# Mutating an antibody Fv against a bacterial DUF1330 protein

The site on this bacterial DUF1330 domain-containing protein mixes two kinds of chemistry. Prolines, valines and phenylalanines offer nonpolar surface, while nearby lysines, arginines and carboxylates are costly to pull out of water without a partner. The binder, an antibody Fv, has to accommodate both. All structures and binding outcomes here are computed predictions, and none comes from an assay.

Target: MPAYVVITREKTRNQAQLDQYKELAPASFKDHPVVFRARHGRQEVLEGAASENILILEFPSYEEAQAWYQSQEYQEASKHRFQGGDYRIILTEGISAS

Starting Fv: VH: QVELVQSGAEVKKPGESLKISCKGSGYSLRYAQVGWVRQAPGKGLEWMGIIHPYYGEIRYSPSFQGQVTISADKSISTAYLQWSSLKASDTAMYYCATEGSFWGSLAYWGQGTLVTVSS VL: DIALTQPASVSGSPGQSITISCTGTSSDVGAKLIFSWYQQHPGKAPKLMIYDDSSRRSGVSNRFSGSKSGNTASLTISGLQAEDEADYYCSSLDSGTELYVFGGGTKLTVL

Backbone model:
């Protein structure tokens, strides 16, 4: 069962901290099998809160996505994310391709 | 320390087949996309395509679709670029590259494999 | 589809500042262009200098800076030095196809 992590940034609060997060977060994936399903594309908020950016990541399983999120590398990066902006990050189980 | 090491230079004749390799160390290519870039003598960089070894997904630039085969063996962290029948116009330097942890940018490059196709 | 256009060459004197432009066009109107810059010395592989429009890669001199206005990216090199003489490529990832696109390259000559 694939799993998806949907990451939205609703508001930037401290750009310097967000820059630190951007610098550190990608390194957290070096040991985790991930593929991007949406990034840097056209986006539009149809309803609800504003969104400055959205990423959709696919992991091979819910447990692999949890392992990434709980990793030391990501947790260190996330400290800057909490200072840098208002995010919503949701992990969801996907539907099997077969 | 991420390092991409490519197979050595090749001198071939038109019509011959060729498979060149790109092996990752310090970073498992089984978890990262690996792409190939062509640079003809005195020319610019051209993106050829990319493979995600873990998911087995391959995307070719339109001008290279059907012209080359990109593949990988994730068990040995190696990606491949292959021609079934070389042409003189395939003479170029070929680089492998990966984003590593730099999403949307090619942070790591192999040293290049020079392929010369001549009679 | 994305196309990236760079000047074929630029030149400057030691100690000066120069700017290399890269203008992107996209047939997918509304797609966000995110730019990277690569330096390539003769006989060497390209080296990533700037990513995410303006972020400098670790180990790259602060004399290099990147910026973007609309769909035009700029690489500025201040305090020009002889070793800066190289080819420079802008690049962007096409978000719809996940294919990289390179500009034609700019040859920087330090006089």
């Amino acid at each position: 069962m694939p799993a998806y992590v949907v990451i939205t940034r609703e508001k930037t609060r401290n750009q310097a901290q967000l820059d630190q997060y951007k610098e550190l977060a990608p390194a957290s994936f070096k040991d985790h099998p991930v593929v991007f399903r949406a990034r840097h594309g056209r986006q539009e908020v149809l309803e609800g809160a504003a969104s400055e950016n959205i990423l959709i990541l696919e992991f091979p399983s819910y447990e692999e996505a949890q392992a990434w999120y709980q990793s030391q590398e990501y947790q260190e990066a996330s400290k800057h994310r909490f200072q840098g902006g208002d995010y919503r990050i949701i992990l969801t189980e996907g539907i099997s391709a077969s | 320390q991420v390092e991409l090491v490519q197979s050595g230079a090749e001198v071939k004749k038109p019509g011959e087949s060729l498979k060149i390799s790109c092996k990752g160390s310090g970073y498992s290519l089984r978890y990262a996309q690996v792409g190939w870039v062509r640079q003809a003598p005195g020319k610019g960089l051209e993106w050829m395509g990319i493979i995600h070894p873990y998911y087995g997904e391959i995307r070719y630039s339109p001008s290279f679709q059907g012209q080359v085969t990109i593949s990988a063996d994730k068990s040995i962290s190696t990606a491949y670029l292959q021609w079934s029948s070389l042409k003189a116009s395939d003479t170029a330097m070929y680089y492998c590259a990966t984003e590593g942890s730099f999403w949307g940018s090619l942070a790591y490059w192999g040293q290049g494999t020079l392929v010369t196709v001549s009679s | 589809d994305i196309a990236l256009t760079q000047p074929a060459s630029v030149s400057g004197s030691p100690g000066q500042s120069i700017t290399i432009s890269c203008t992107g066009t996209s047939s997918d109107v509304g797609a966000k262009l995110i730019f990277s810059w690569y330096q390539q010395h003769p006989g060497k592989a390209p080296k990533l200098m700037i990513y995410d429009d303006s972020s400098r890669r670790s180990g790259v001199s602060n004399r290099f800076s990147g910026s973007k206005s609309g769909n035009t990216a700029s690489l500025t090199i201040s305090g020009l030095q002889a070793e800066d003489e190289a080819d420079y490529y802008c690049s962007s990832l096409d978000s719809g196809t996940e294919l990289y696109v390179f500009g034609g390259g700019t040859k920087l000559t330090v006089l």

HC and LC mark the antibody's heavy and light chains, and residues without either label belong to the target. Numbering runs sequentially along each chain and follows no antibody scheme.

## Round 1: HC Y31L

HC Y31L underperforms the starting design in silico by a wide margin. In CDR-H1, HC Tyr31 lies against the target loop at Asp31, His32 and Pro33. Leucine may cover this loop less well than a flat ring, but the variant cannot be placed reliably, so the cause is uncertain. The start remains the running best.

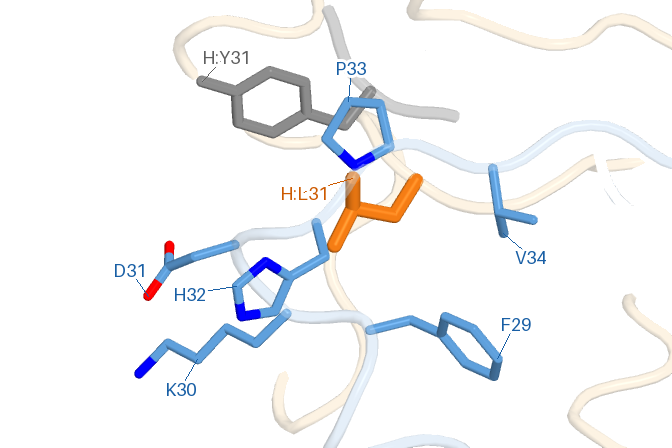
HC Y31L beside Asp31, His32 and Pro33, with the old side chain gray, the new one orange and target residues blue. Here and below, any dashes link polar atoms that lie close in one sampled model; the text counts only contacts that most of the models share.

## Round 2: HC H52F + HC Y55F + HC E99Y

With HC H52F + HC Y55F + HC E99Y, computed binding goes down, and the set is dropped. HC Phe52 keeps contact with Val35 but cannot make the histidine's hydrogen bond to the Val34 backbone. HC Phe55 trades a hydrogen bond to the Glu58 backbone for broader packing. HC Tyr99 only grazes Arg39, where glutamate forms a salt bridge, and HC Ser101 leaves Pro26. The lost polar pairings plausibly outweigh the added packing, though no single mutation can be blamed.

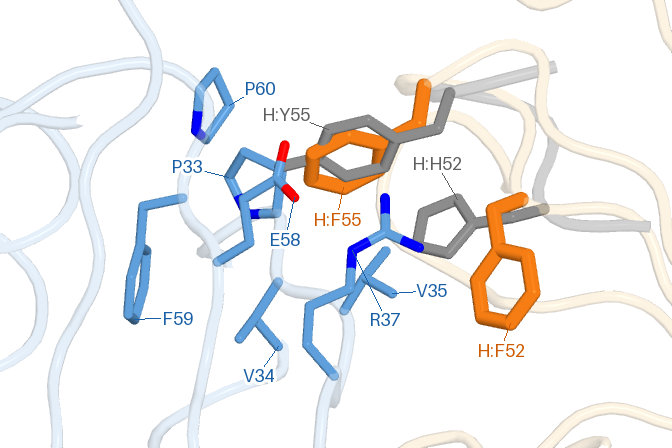
HC Y55F and HC H52F near Pro33, Val34, Val35, Glu58 and Pro60.

## Round 3: HC Y55D + LC G30E + LC E98M

HC Y55D + LC G30E + LC E98M is expected to reduce affinity sharply and is not kept. In the running best, HC Tyr55 touches Val35 and bonds to the Glu58 backbone, LC Gly30 skims Arg42, and LC Glu98 pairs with Arg39. The variant has no dependable binding geometry. Placing a carboxylate near Glu58 and removing one from Arg39 could both be costly.

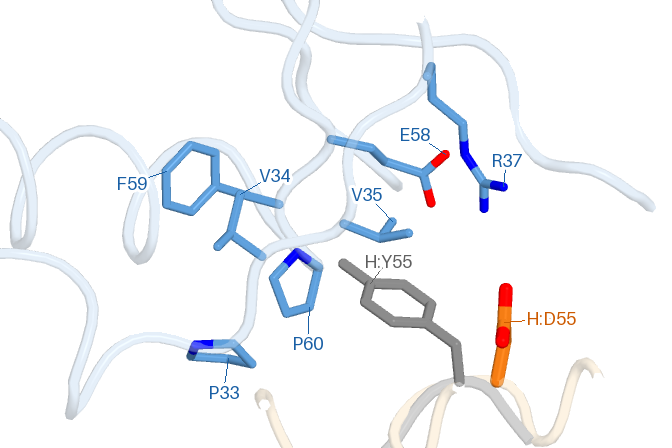
HC Y55D laid onto the earlier design's pose, near Val35, Arg37 and Glu58.

## Round 4: HC Y31S + HC Y55N + LC G30Y

HC Y31S + HC Y55N + LC G30Y leaves computed binding about level, so the running best stands. HC Ser31 replaces the ring's loop packing with a hydrogen bond to the Lys30 backbone. HC Asn55 hardly reaches Val35, Arg37 and Glu58, while LC Tyr30 now rests against Arg42. The Fv shifts, and LC Leu93 loses Arg39. Gains may offset losses here, and in this combination neither HC tyrosine is indispensable.

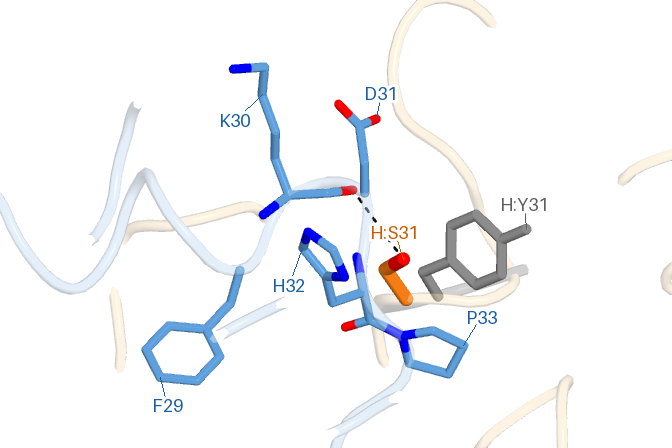
HC Y31S with the target stretch from Phe29 to Pro33.

## Round 5: HC Y31N + HC S101D + LC L93F

Computed binding goes down steeply with HC Y31N + HC S101D + LC L93F, which is discarded. The mutations replace HC Tyr31 at the Asp31 loop, HC Ser101 against Pro26 and Ala27, and LC Leu93 against Arg39. Burying a new charge or crowding Arg39 might hurt, but there is no trustworthy pose to check either idea against.

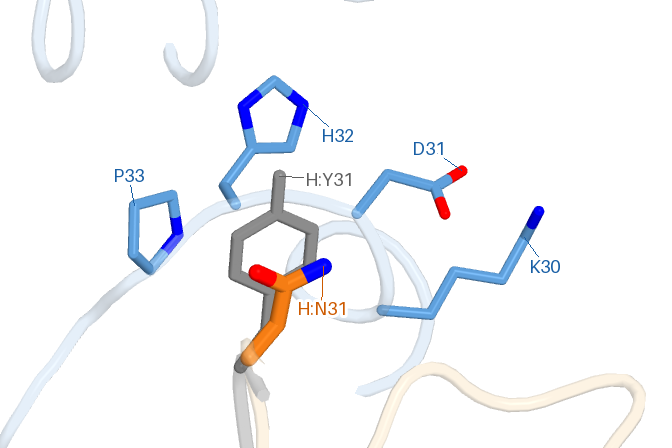
HC Y31N overlaid on the earlier design's pose, beside Lys30, Asp31, His32 and Pro33.

## Round 6: LC E98D

LC E98D is expected neither to help nor to hurt. Aspartate is one methylene shorter than glutamate yet preserves the salt bridge from CDR-L3 to Arg39, suggesting some slack in the reach required. The running best keeps glutamate.

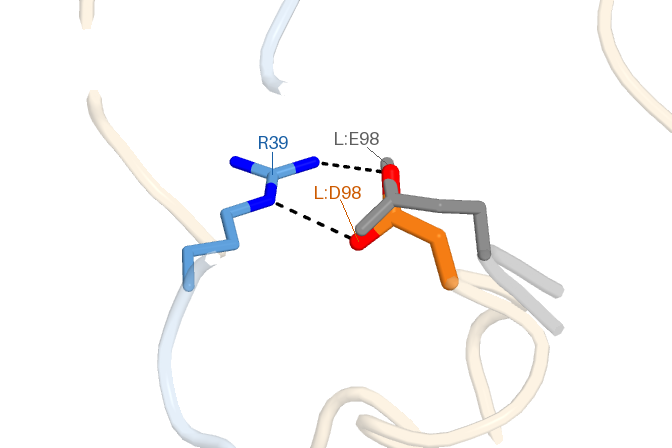
LC E98D next to Arg39.

## Round 7: HC G100D

HC G100D outperforms the running best in silico and is carried forward. The CDR-H3 glycine has no steady target contact, whereas aspartate sits against Pro26. Its neighbours rearrange: HC Ser101 moves from Pro26 to Phe36 and hydrogen-bonds through its backbone to Arg39, and HC Phe102 gains Ala25. LC Ser95 loses His40. Since the aspartate forms no salt bridge with the target, the benefit may come from settling a flexible loop into a better shape.

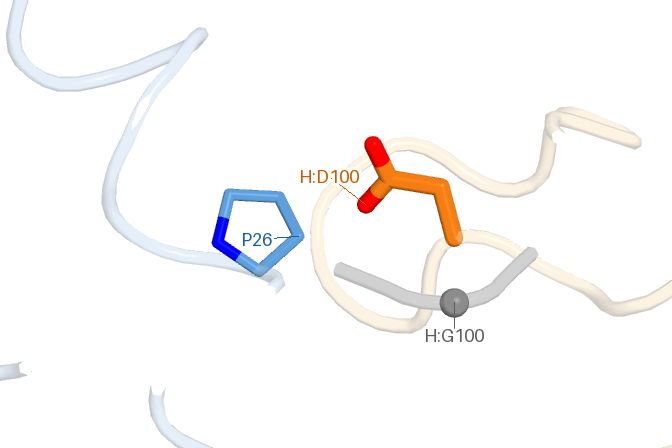
HC G100D beside Pro26, with the old binder laid onto the new pose.

## Round 8: HC Y54P

HC Y54P is expected to hurt, and tyrosine stays. The CDR-H2 ring spans Pro33 and Pro60, while proline reaches only Pro33. HC Tyr55 also loses Val34, although HC Tyr31 gains Lys30. Proline restricts the backbone and removes its amide hydrogen, so an altered loop may matter more than the missing ring.

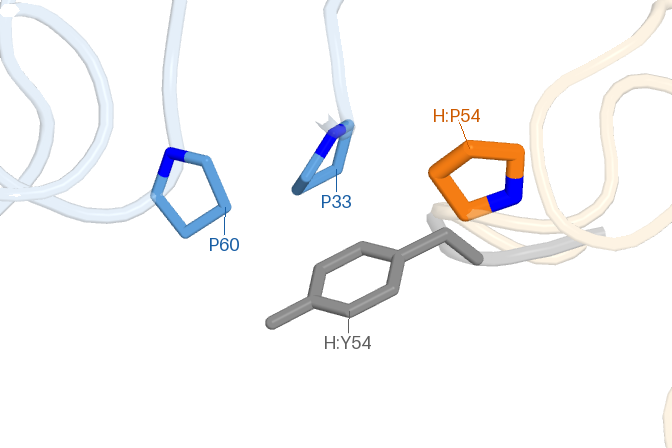
HC Y54P with Pro33 and Pro60.

## Round 9: HC A107R

HC A107R is expected to enhance affinity and joins the running best. Alanine at this CDR-H3 position makes no lasting contact, but the long, positive arginine reaches Glu23 on the target helix. The resulting salt bridge appears to outweigh a lost hydrogen bond between HC Trp103 and the Lys22 backbone.

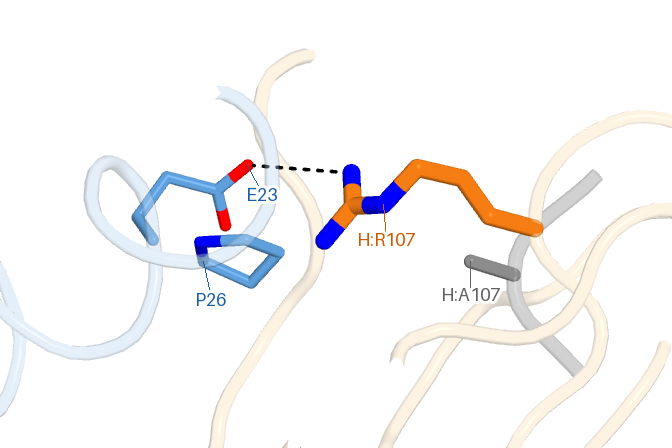
HC A107R near Glu23 and Pro26.

## Round 10: LC R57F

LC R57F underperforms in silico and is set aside. Both side chains only brush Glu23 from CDR-L2, and HC Asp100 even gains a backbone hydrogen bond to Arg39, so the contacts do not explain the decline. Losing a longer-range attraction to Glu23 is one possibility.

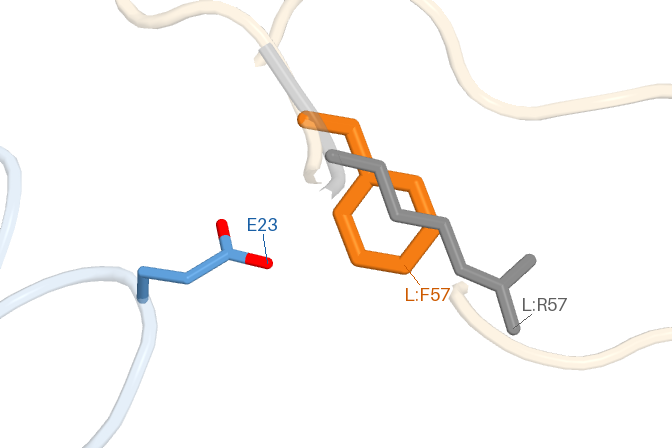
LC R57F beside Glu23.

## Round 11: HC A32S

Computed binding holds about steady with HC A32S. Neither alanine nor serine engages the target consistently from this CDR-H1 position, so the added hydroxyl seems to have little to do. Alanine is retained.

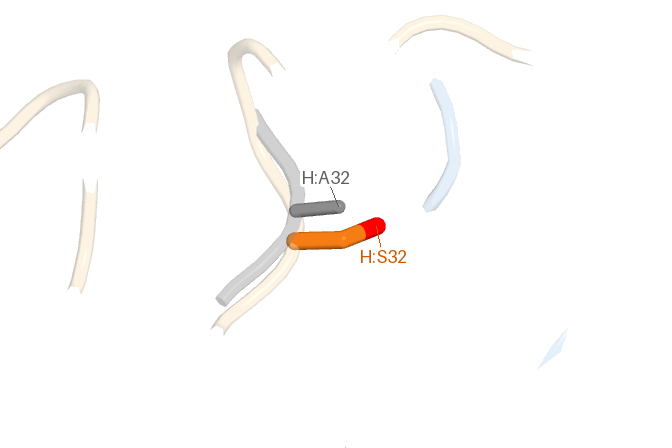
HC A32S, with no target residue close enough to draw.

## Round 12: HC Y55F + HC S101G + LC S58A

With HC Y55F + HC S101G + LC S58A, computed binding goes up, and all three enter the running best. HC Phe55 gives up the hydrogen bond to the Glu58 backbone but adds Pro33 and Pro60 to its packing against Val34 and Val35, a patch suited to a nonpolar ring. HC Gly101 sheds the serine's contacts with Phe29 and Phe36 while keeping the backbone bond to Arg39. LC Ala58 likewise loses packing against Glu23 but keeps its backbone bond to that residue.

Elsewhere, HC Arg107 gains Pro26 and a hydrogen bond to the Glu23 backbone, and LC Ser55 bonds to Asp19. The smaller side chains may let the helix sit closer, but the credit cannot be divided among the mutations.

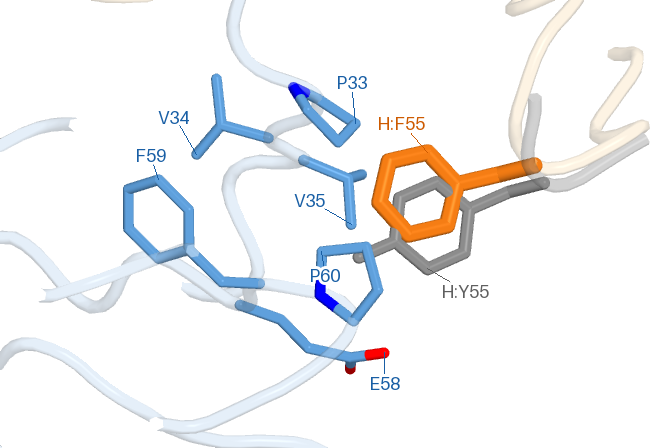
HC Y55F among Pro33, Val34, Val35, Glu58 and Pro60.

## Round 13: HC Y54E

HC Y54E performs about on par with the running best in silico and is not adopted. Glutamate holds Pro33 and loses Pro60, just as proline does in round 8. That makes the missing Pro60 contact a weak explanation for proline's penalty and points toward a backbone effect.

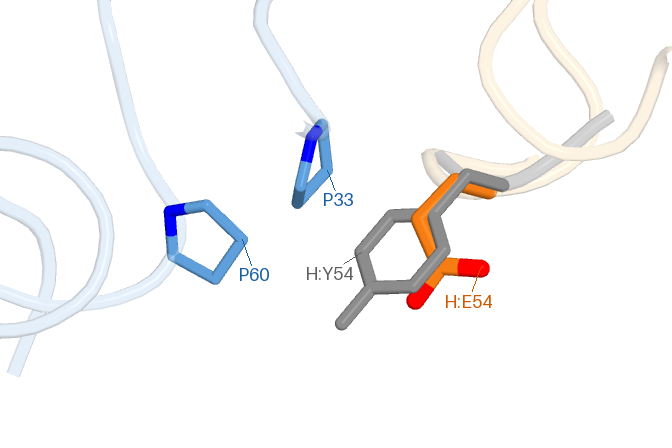
HC Y54E beside Pro33 and Pro60.

## Round 14: HC F55P

HC F55P is expected to leave affinity roughly unchanged, so phenylalanine stays. Of the ring's nonpolar patch, proline retains only Val35, and HC His52 loses its bond to the Val34 backbone. HC Tyr54, however, picks up Val34, Val35 and a hydrogen bond to Glu58, which may compensate.

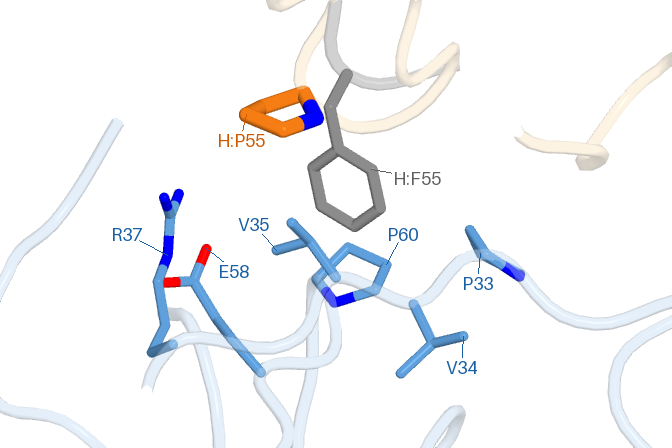
HC F55P near Pro33, Val34, Val35, Glu58 and Pro60.

## Round 15: LC R57N

LC R57N is expected to reduce affinity and is left out. In the current running best, LC Arg57 forms a salt bridge with Glu23, whereas the shorter, neutral asparagine has no stable contact. LC Tyr51 also loses a hydrogen bond to Glu23, and HC Arg107 releases Pro26 and the Glu23 backbone. Together with round 10, this suggests that a long, positive side chain here supports the surrounding network.

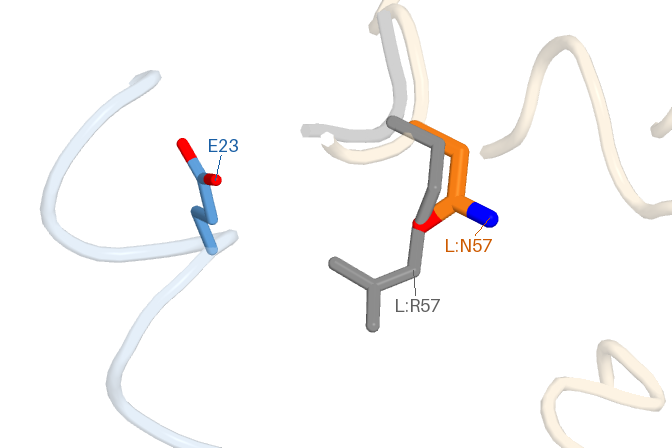
LC R57N next to Glu23.

## The resulting design

The overall best is the round 12 design, carrying HC Y55F + HC G100D + HC S101G + HC A107R + LC S58A. It far outperforms the start in silico, and its interface is predicted with confidence.

Final Fv: VH: QVELVQSGAEVKKPGESLKISCKGSGYSLRYAQVGWVRQAPGKGLEWMGIIHPYFGEIRYSPSFQGQVTISADKSISTAYLQWSSLKASDTAMYYCATEDGFWGSLRYWGQGTLVTVSS VL: DIALTQPASVSGSPGQSITISCTGTSSDVGAKLIFSWYQQHPGKAPKLMIYDDSSRRAGVSNRFSGSKSGNTASLTISGLQAEDEADYYCSSLDSGTELYVFGGGTKLTVL

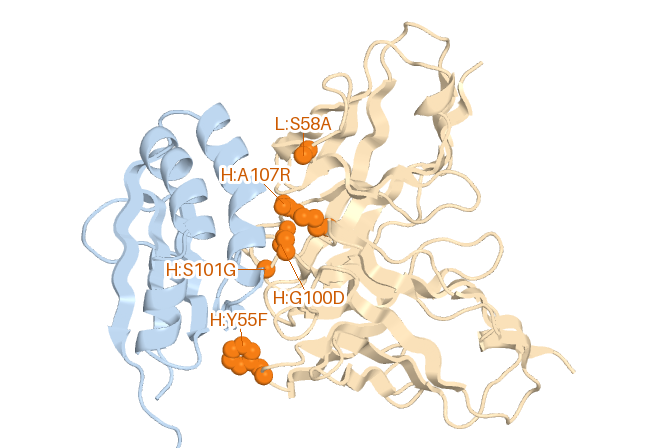
The whole final complex, with the target pale blue, the binder pale orange and side chains that differ from the start as orange spheres.

## What this target wants from a binder

The predictions favor matching charge locally. HC Glu57 meets Arg37, LC Asp52 meets Lys22, and HC Glu99 and LC Glu98 meet Arg39, with aspartate serving about as well at LC 98. Near Glu23, they favor arginines at HC 107 and LC 57, alongside hydrogen bonds from LC Tyr51.

Aromatic rings cover the modelled nonpolar patches. HC Phe102 lies against Ala25, Pro26, Phe29, Phe36 and Leu55, in a loop that prefers aspartate to glycine at HC 100 and accepts glycine at HC 101, where the backbone holds Arg39. HC Tyr54 and HC Phe55 share the surface around Pro33 and Pro60, although each tolerates a replacement.

The predictions argue against leucine at HC 31, proline at HC 54 and neutral replacements at LC 57. They also disfavor stripping carboxylates from around Arg39, though that evidence comes only from combined mutations.